# Editing a nanobody against a RelE/ParE family toxin

The target is a type II toxin-antitoxin system RelE/ParE family toxin from Fangia hongkongensis.

Target sequence: MIKTFKHKGLKQLWEHGVSRGVQQKHVEKLLSILTALDNISNEQEILTLFYRLRPHQLHGKRNSWALDVNGNWRLTFELIDGDVYIVDYRDYH

Starting nanobody: QVQLVESGGGLVQAGGSLRLACIASGRGVSSLNRAWFRQAPGKEREFVAAIRWSGGSTYYGESVKGRFTISRDNAKNTVYLQMNRLKPEDTAVYFCAAGFLFDSVITSVSDVHFWGQGTQVTVSS

Modelled complex:
Amino acid sequence: MIKTFKHKGLKQLWEHGVSRGVQQKHVEKLLSILTALDNISNEQEILTLFYRLRPHQLHGKRNSWALDVNGNWRLTFELIDGDVYIVDYRDYH
Amino acid sequence: QVQLVESGGGLVQAGGSLRLACIASGRGVSSLNRAWFRQAPGKEREFVAAIRWSGGSTYYGESVKGRFTISRDNAKNTVYLQMNRLKPEDTAVYFCAAGFLFDSVITSVSDVHFWGQGTQVTVSS
């Protein structure tokens, strides 16, 4: 279950359906990813559900994951005891 | 949790038509890709049709292309399968399927994250 966000625009999208804080062309894909994150319970599900998004753990951080979403855009989060924390979405260019 | 419920199955004579419906419930269901699969007795589950969340692109298995039509009603979170010119070979349990797709369409069982309970379609000669 998603518990916390770092990205405020993504939080508004997930919790209230307000898309002003994200690019409109990303909204549908982001909602699909967030729905999947809300339904996972372990890291094996990260690897199987998101395999097309090149899931990988962040260097030196066991519980931290990154997904390649669009071009240089990445979604990051922490998975702790089946819950998802600190969801962020950034352009890494 | 996402749940899928099928309806519209039944007995029909060869050459006839049926329309299946699948209603989705749960948070985020409006952003899932949807598909139909079927399983005949003694066979593995096979892909029938898929519809992409955005753009509404449709895809069909070769055995049903030209005879079946997948469509959706986003306001009702419902996907339909219109099955025309039914043959005895179409006899199977039909399963509604949904998946979290991040640039692809559901075309195999490994792409599916949620299944419905299935609805029986029987085509008599």
């Amino acid at each position: 279950m998603i518990k916390t966000f770092k990205h405020k625009g993504l939080k508004q999208l997930w919790e209230h359906g307000v898309s002003r804080g994200v690019q409109q062309k990303h909204v549908e894909k982001l909602l699909s990813i967030l729905t999947a994150l809300d339904n996972i319970s372990n890291e094996q599900e990260i690897l199987t559900l998101f395999y097309r998004l090149r899931p990988h753990q962040l260097h030196g951080k066991r519980n931290s994951w990154a997904l390649d979403v669009n071009g240089n855009w990445r979604l990051t989060f922490e998975l702790i005891d089946g819950d998802v924390y600190i969801v962020d979405y950034r352009d890494y260019h | 949790q996402v749940q899928l419920v099928e309806s519209g199955g039944g007995l029909v004579q060869a050459g006839g038509s049926l329309r299946l419906a699948c209603i989705a419930s749960g948070r985020g269901v409006s952003s899932l890709n949807r598909a139909w699969f079927r399983q005949a007795p003694g066979k593995e589950r096979e892909f029938v049709a898929a519809i992409r969340w955005s753009g509404g692109s449709t895809y069909y298995g070769e055995s049903v292309k030209g005879r079946f039509t997948i469509s959706r009603d986003n306001a009702k979170n419902t996907v339909y399968l219109q099955m025309n010119r039914l043959k005895p070979e179409d006899t199977a349990v039909y399963f509604c399927a949904a998946g979290f797709l991040f640039d692809s369409v559901i075309t195999s069982v490994s792409d599916v994250h949620f299944w419905g309970q299935g609805t029986q379609v029987t085509v008599s000669s």

Every structure and binding effect described here is computed, and none has been measured.

## Round 1: phenylalanine 102 to serine, serine 104 to asparagine

What do these polar replacements do in the binder's CDR3 loop (residues are numbered sequentially along each chain)?

Prediction: The variant scores about level with the start. Neither design settles into a reliable pose, so there are no contacts to compare. The start remains the running best.

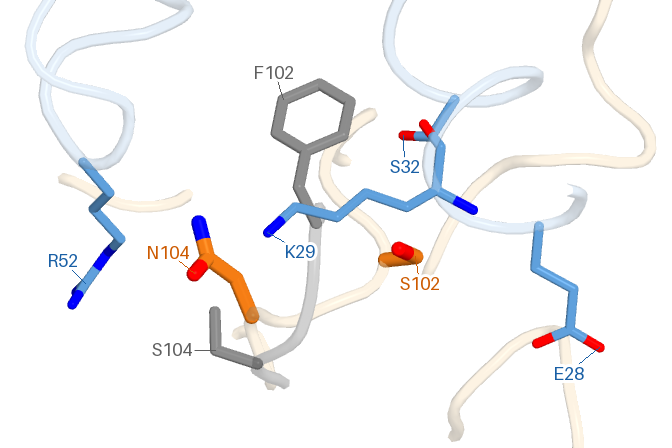
Phenylalanine 102 to serine and serine 104 to asparagine near target Glu28, Lys29, Ser32 and Arg52, with the old binder overlaid on the new pose, old side chains gray, new ones orange and target residues blue. These views use one predicted model apiece and draw its polar contacts as dashes; the text follows the consensus of the predictions, so the two can differ.

## Round 2: phenylalanine 100 to glutamate, phenylalanine 102 to isoleucine

How does CDR3 fare with an acid and a branched hydrocarbon replacing these rings?

Prediction: The pair underperforms the start in silico and is dropped. The pose is still uncertain, leaving the cause unclear.

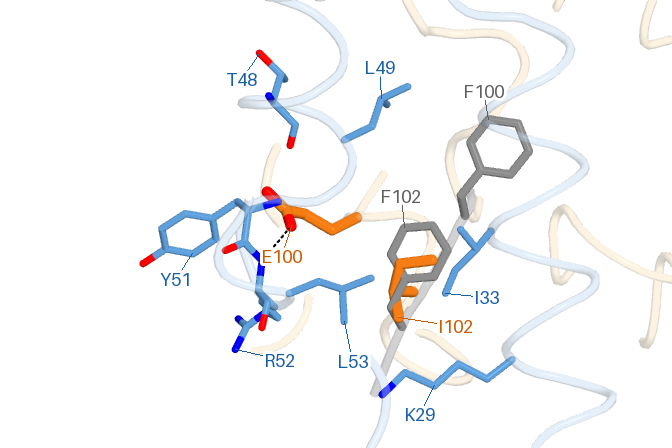
Phenylalanine 100 to glutamate and phenylalanine 102 to isoleucine near target Lys29, Leu49, Arg52 and Leu53.

## Round 3: phenylalanine 100 to glutamine, phenylalanine 114 to serine

What if both of these CDR3 rings become neutral polar groups?

Prediction: This variant comes out behind the start. Losing hydrophobic surface may hurt, but without a dependable pose that is a guess. Neither edit is kept.

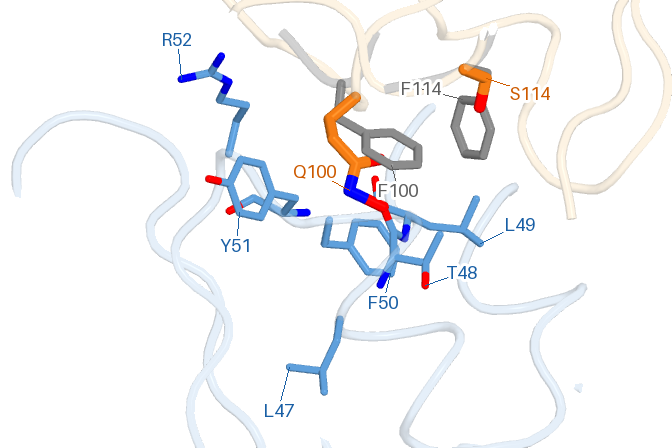
Phenylalanine 100 to glutamine and phenylalanine 114 to serine near target Leu49, Phe50 and Arg52, with the old binder overlaid on the new pose.

## Round 4: phenylalanine 100 to leucine

How does a smaller hydrophobic side chain do here?

Prediction: Leucine outperforms the start in silico. A credible pose appears, with binder Leu100 nestled against Thr35, Ala36, Asn39 and Leu49 on the target's helices. Leucine may fit this surface more easily than a rigid ring while still burying nonpolar area. This becomes the running best.

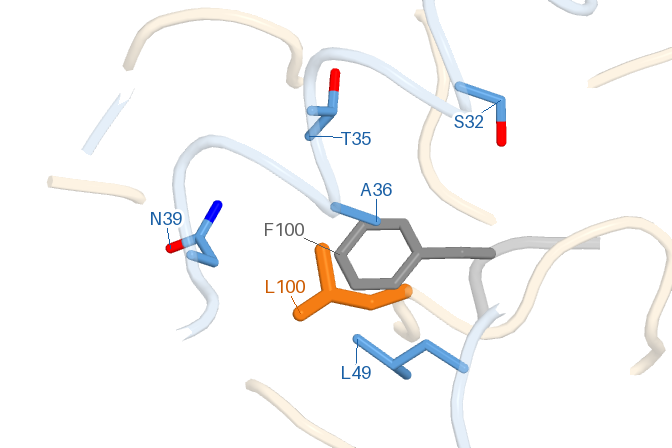
Phenylalanine 100 to leucine beside target Thr35, Ala36, Asn39 and Leu49.

## Round 5: phenylalanine 114 to serine

What does this CDR3 edit do by itself?

Prediction: It scores below the running best. Binder Phe114 rests against target Asn39, and with serine the pose becomes uncertain. The ring probably supplies packing that a small hydroxyl side chain cannot, so it stays.

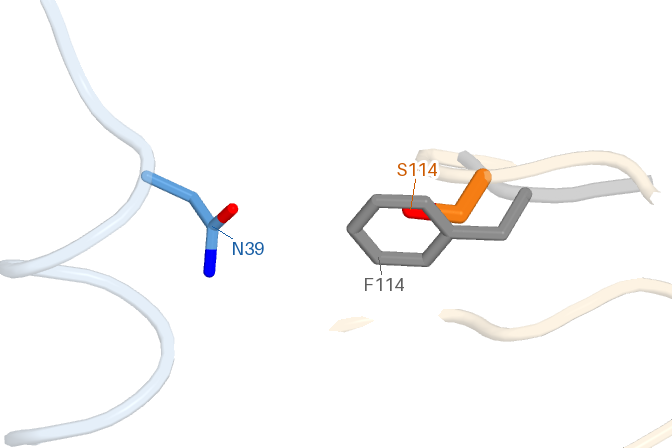
Phenylalanine 114 to serine beside target Asn39.

## Round 6: histidine 113 to asparagine

What follows from putting a small amide at the neighboring CDR3 position?

Prediction: The edit is predicted to improve binding. Binder His113 only grazes target Leu49, and Asn113 makes no consistent contact. Elsewhere, binder Leu101 now meets target Tyr51, and binder Asp103 meets target Arg52. The benefit may therefore be indirect, through how the loop sits. Asn113 joins the running best.

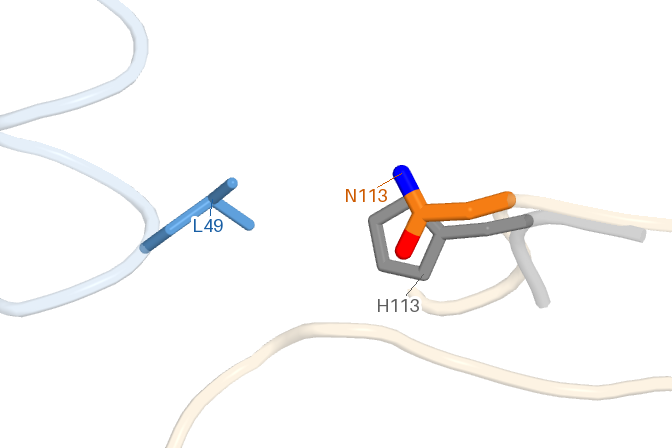
Histidine 113 to asparagine near target Leu49.

## Round 7: serine 31 to isoleucine

How does a branched hydrophobic residue fare in CDR1?

Prediction: Isoleucine comes out behind the running best. Binder Ser31 lies against target Leu31 and Ser32, whereas Ile31 leaves no trustworthy pose. The spot may favor a compact polar group, despite the target leucine nearby. The edit is dropped.

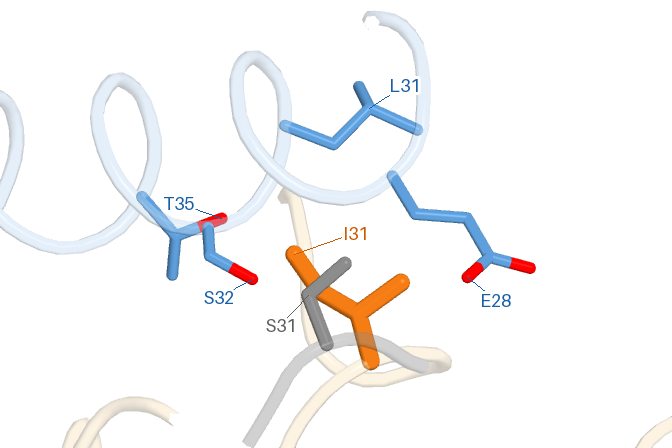
Serine 31 to isoleucine near target Leu31, Ser32 and Thr35.

## Round 8: glycine 28 to serine, leucine 100 to aspartate

What comes of adding a hydroxyl to CDR1 and an acid to CDR3?

Prediction: The pair scores far below the running best. Beforehand, the backbone of binder Gly28 hydrogen-bonds to target Thr35, and binder Leu100 covers its helical patch. Afterward, the pose is unreliable. Crowding at 28 or the cost of burying a charge at 100 could be responsible, and neither edit is kept.

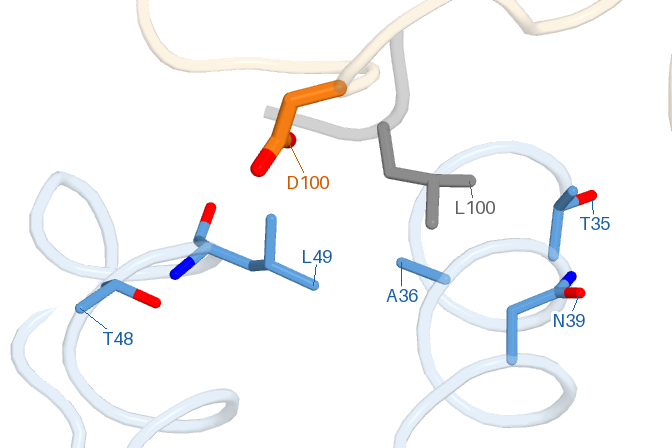
Leucine 100 to aspartate near target Thr35, Ala36, Asn39 and Leu49, with the variant overlaid on the earlier pose.

## Round 9: leucine 101 to aspartate, phenylalanine 102 to leucine

How does CDR3 respond to an acid next to a smaller hydrophobic residue?

Prediction: The variant comes out far ahead, and its pose shifts. Binder Leu101 lay against target Leu49 and Tyr51. Asp101 instead makes a backbone hydrogen bond to target Ser32, though it also sits near the like charge of target Glu28. Binder Phe102 touched target Lys29, Ser32, Ile33 and Leu53, with a backbone hydrogen bond to Leu49. Leu102 now lies against target Lys29, Arg52 and Leu53.

Binder Val2, in the framework, gains packing and a backbone hydrogen bond with target Asn39, and binder Arg27 bonds to the backbone of target Trp14. Binder Trp53 leaves target Glu28 and Ser32, and binder Leu100 leaves target Thr35. The gain plausibly reflects this broad reseating and cannot be assigned to either edit. Both enter the running best.

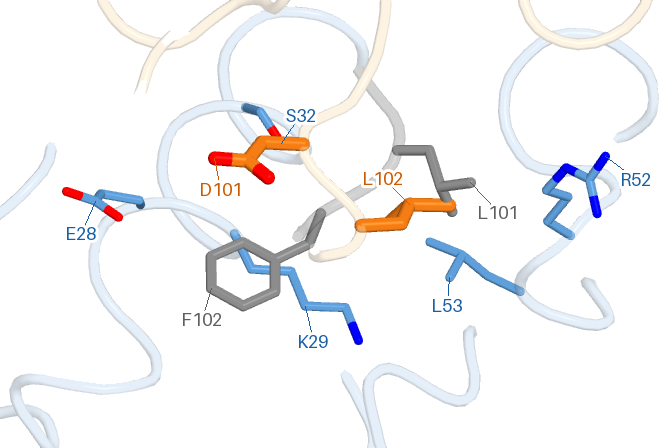
Leucine 101 to aspartate and phenylalanine 102 to leucine near target Glu28, Lys29, Ser32, Arg52 and Leu53, with the old binder overlaid on the new pose.

## Round 10: glycine 28 to aspartate

What does an acidic side chain do at this CDR1 position?

Prediction: It is predicted to impair binding severely. Binder Gly28 hydrogen-bonds to target Thr35 through its backbone, but Asp28 gives no dependable pose. That close approach may need glycine's small size or flexibility. Glycine stays.

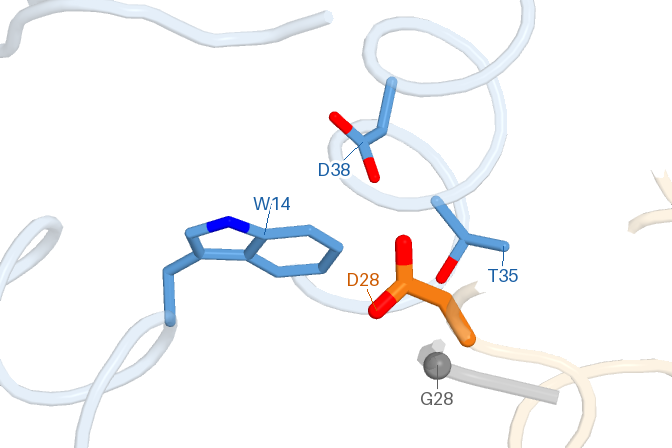
Glycine 28 to aspartate near target Trp14, Thr35 and Asp38.

## Round 11: serine 31 to asparagine, glycine 55 to aspartate

What about an amide in CDR1 together with an acid in CDR2?

Prediction: The pair outperforms the running best in silico. Like serine, binder Asn31 touches target Leu31 and hydrogen-bonds to Thr35. It gives up serine's bond to the target's Leu31 backbone and its contact with Ser32. Binder position 55 has no consistent contact before or after, and binder Ser54 loses its hydrogen bond and packing with target Glu28. These contacts do not explain the gain. Both edits are carried forward.

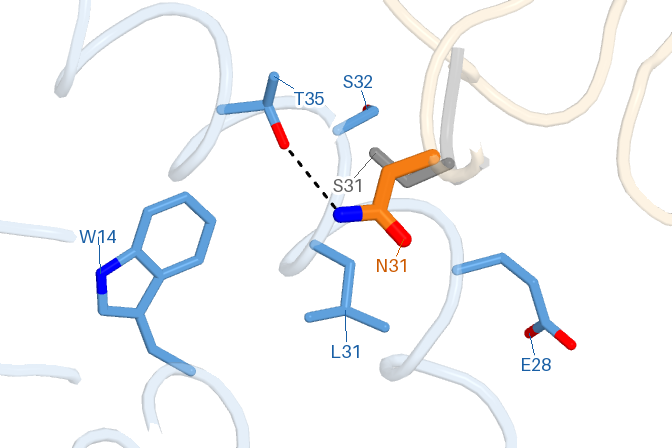
Serine 31 to asparagine near target Leu31, Ser32 and Thr35.

## Round 12: asparagine 31 to leucine, asparagine 113 to threonine

What happens when these CDR1 and CDR3 amides are replaced together?

Prediction: The variant falls far behind, with no reliable pose. Leucine cannot reproduce the side-chain hydrogen bonding available to binder Asn31 at target Thr35. Threonine also adds a branch where binder Asn113 now touches target Leu49. Either could matter, and both are discarded.

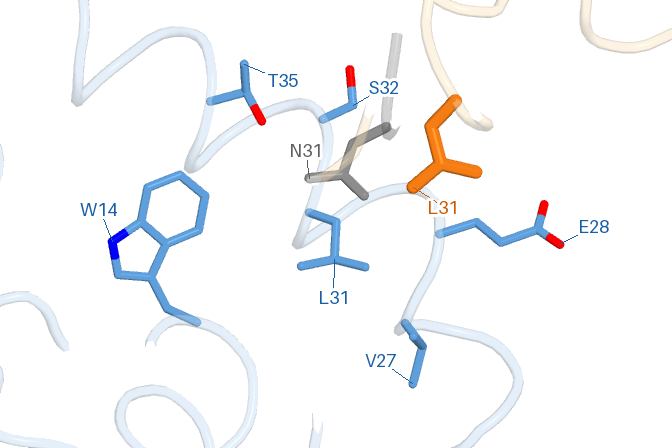
Asparagine 31 to leucine near target Leu31, Ser32 and Thr35.

## Round 13: glycine 28 to serine, aspartate 101 to asparagine

How does a hydroxyl in CDR1 combine with removing a CDR3 charge?

Prediction: Together they score far below the running best. Binder Ser28 touches target Trp14 and Thr35 but lacks glycine's backbone hydrogen bond to Thr35. Binder Asn101 keeps the backbone bond to target Ser32. The lost bond is a plausible cause, although the edit at 101 may contribute. Neither is kept.

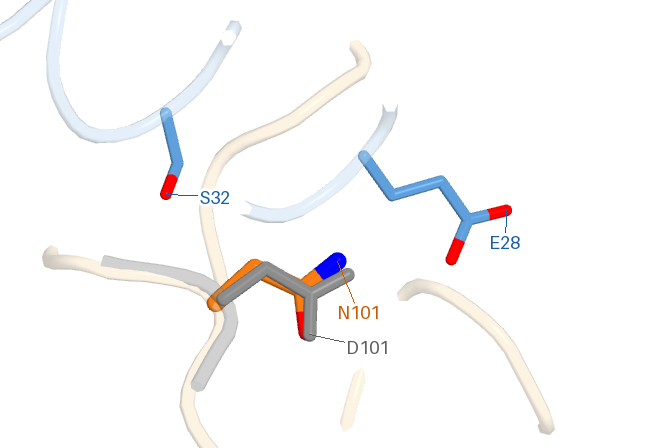
Aspartate 101 to asparagine near target Glu28 and Ser32.

## Round 14: aspartate 101 to histidine

How does an imidazole ring do at this CDR3 position?

Prediction: Histidine underperforms aspartate in silico. It retains the backbone bond to target Ser32 and adds packing against Glu28 and Ser32. Binder Leu100 takes up contact with target Leu53 as binder Leu102 loses it. Binder Asn113 bonds to the backbone of target Leu49, and binder Phe114 reaches target Ala36. The richer contacts leave the decline unexplained, and Asp101 stays.

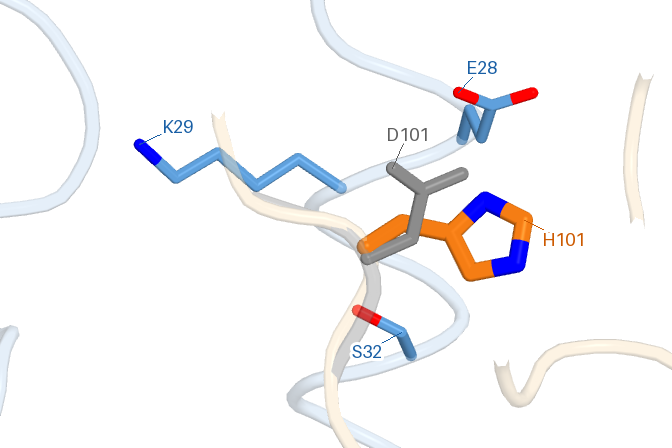
Aspartate 101 to histidine near target Glu28, Lys29 and Ser32.

## Round 15: leucine 32 to valine, phenylalanine 114 to tyrosine

What do these chemically conservative swaps in CDR1 and CDR3 do?

Prediction: They are predicted to impair binding sharply. Binder Leu32 sits against target Ser32 and Thr35, and binder Phe114 against target Asn39, but the variant has no settled pose. Valine may reach too little, or tyrosine's hydroxyl may lack room. The running best stands.

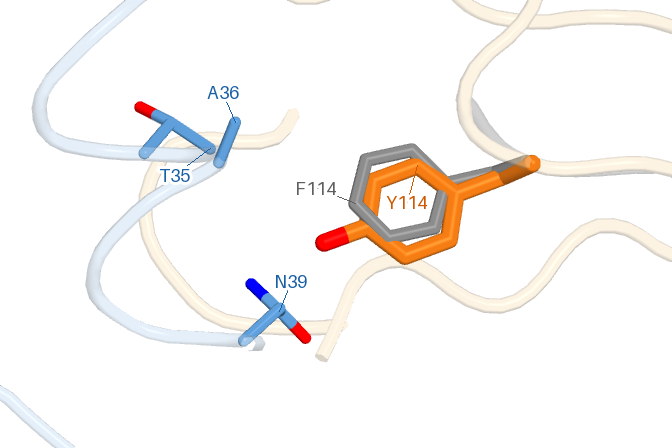
Phenylalanine 114 to tyrosine near target Thr35, Ala36 and Asn39, with the variant overlaid on the earlier pose.

## Round 16: aspartate 101 to tyrosine, aspartate 111 to glutamate

How does CDR3 take a large ring and a longer acid?

Prediction: This design comes out far behind. Binder Tyr101 leans on target Glu28 and Ser32 but loses the backbone hydrogen bond to Ser32. Binder Glu111 preserves aspartate's salt bridge with target Arg52. That makes tyrosine the likelier cause, though glutamate's extra length could also matter. Both are dropped.

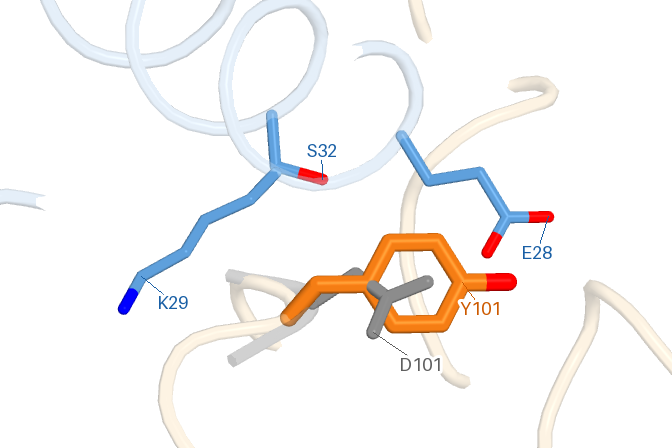
Aspartate 101 to tyrosine near target Glu28, Lys29 and Ser32.

## Round 17: arginine 27 to aspartate, asparagine 31 to glutamine

What do a reversed charge and a longer amide do in CDR1?

Prediction: The pair underperforms by a wide margin in silico, and the pose becomes uncertain. Binder Arg27 lies against target Trp14 and donates a hydrogen bond to its backbone, a role the short, acidic aspartate is ill suited to. Glutamine may overshoot binder Asn31's bond to target Thr35. The effects cannot be separated, and neither edit is kept.

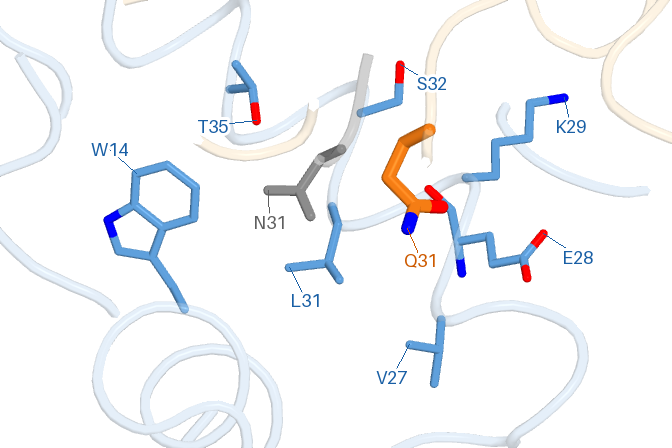
Asparagine 31 to glutamine near target Leu31, Ser32 and Thr35.

## Round 18: aspartate 111 to leucine

What if this CDR3 acid becomes a hydrocarbon of similar shape?

Prediction: Leucine scores far below aspartate. The salt bridge with target Arg52 gives way to packing against target Lys29 and Leu53, and the pose shifts. Binder Asp101 loses its bond to target Ser32, while binder Leu102 leaves target Lys29 and Arg52. The charge pair probably helps hold the loop in place, so Asp111 stays.

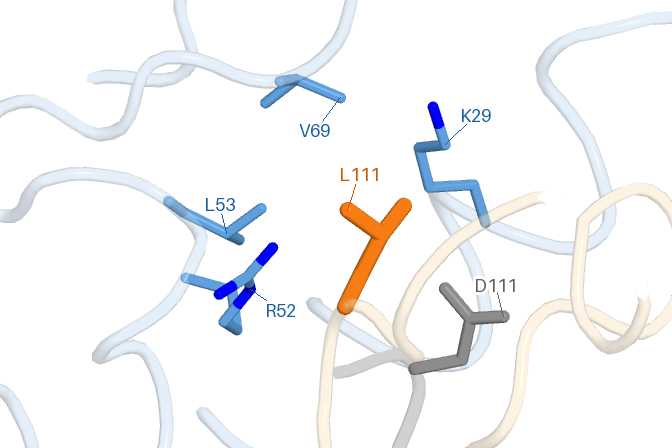
Aspartate 111 to leucine near target Lys29, Arg52 and Leu53, with the old binder overlaid on the new pose.

## Round 19: asparagine 31 to tryptophan, leucine 100 to asparagine

How does a bulky ring in CDR1 pair with an amide in CDR3?

Prediction: The variant lands far behind, without a credible pose. Tryptophan may crowd binder Asn31's spot at target Leu31 and Thr35. Asparagine puts a polar group where binder Leu100 now nestles against target Ser32, Ile33 and Phe50. Either could be costly, and both are discarded.

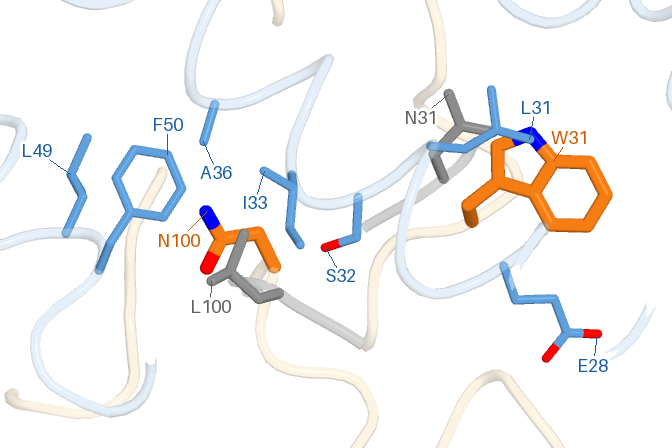
Asparagine 31 to tryptophan and leucine 100 to asparagine near target Leu31, Ser32, Ile33 and Phe50.

## The overall best design

The design from round 11 is the overall best. It scores far above the start and has a confidently modelled interface, carrying the new binder residues Asn31, Asp55, Leu100, Asp101, Leu102 and Asn113.

Final sequence: QVQLVESGGGLVQAGGSLRLACIASGRGVSNLNRAWFRQAPGKEREFVAAIRWSDGSTYYGESVKGRFTISRDNAKNTVYLQMNRLKPEDTAVYFCAAGLDLDSVITSVSDVNFWGQGTQVTVSS

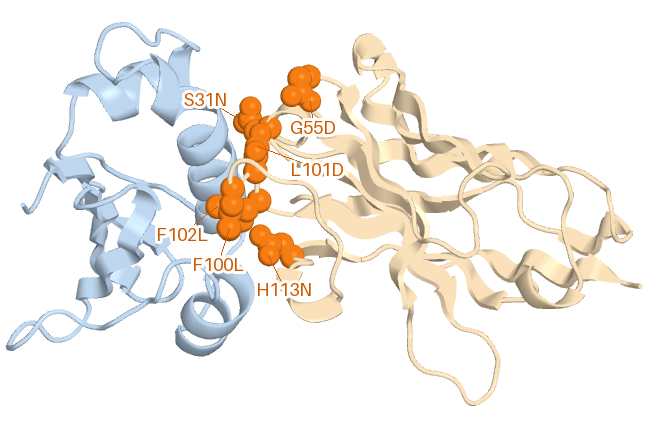
The final complex, with the target pale blue, the binder pale orange and side chains that differ from the start as orange spheres.

## What this target wants from a binder

The predictions favor a compact CDR1 against the target's helices. That means glycine at binder position 28 and a small polar residue at 31, both hydrogen-bonding to target Thr35. Binder Arg27 at target Trp14 and binder Leu32 at target Ser32 and Thr35 complete this patch, though neither was edited alone.

In CDR3, they favor leucine at 100 against target Ile33 and Phe50, and phenylalanine at 114 against target Asn39, which binder Val2 also meets. Binder Asp101 and Leu102 are favored as a pair, reaching target Ser32, Lys29, Arg52 and Leu53. Asparagine is preferred to histidine at 113. Acids complement the target's basic residues: binder Asp111 forms a salt bridge with Arg52, and the unedited Asp103 forms one with Lys29.

The single edits argue against aspartate at 28, isoleucine at 31, histidine at 101, leucine at 111 and serine at 114. Paired edits add more tentative warnings against serine at 28, larger residues at 31 and polar or charged residues at 100. Added packing alone does not ensure better predicted binding, especially when it replaces a hydrogen bond or a salt bridge.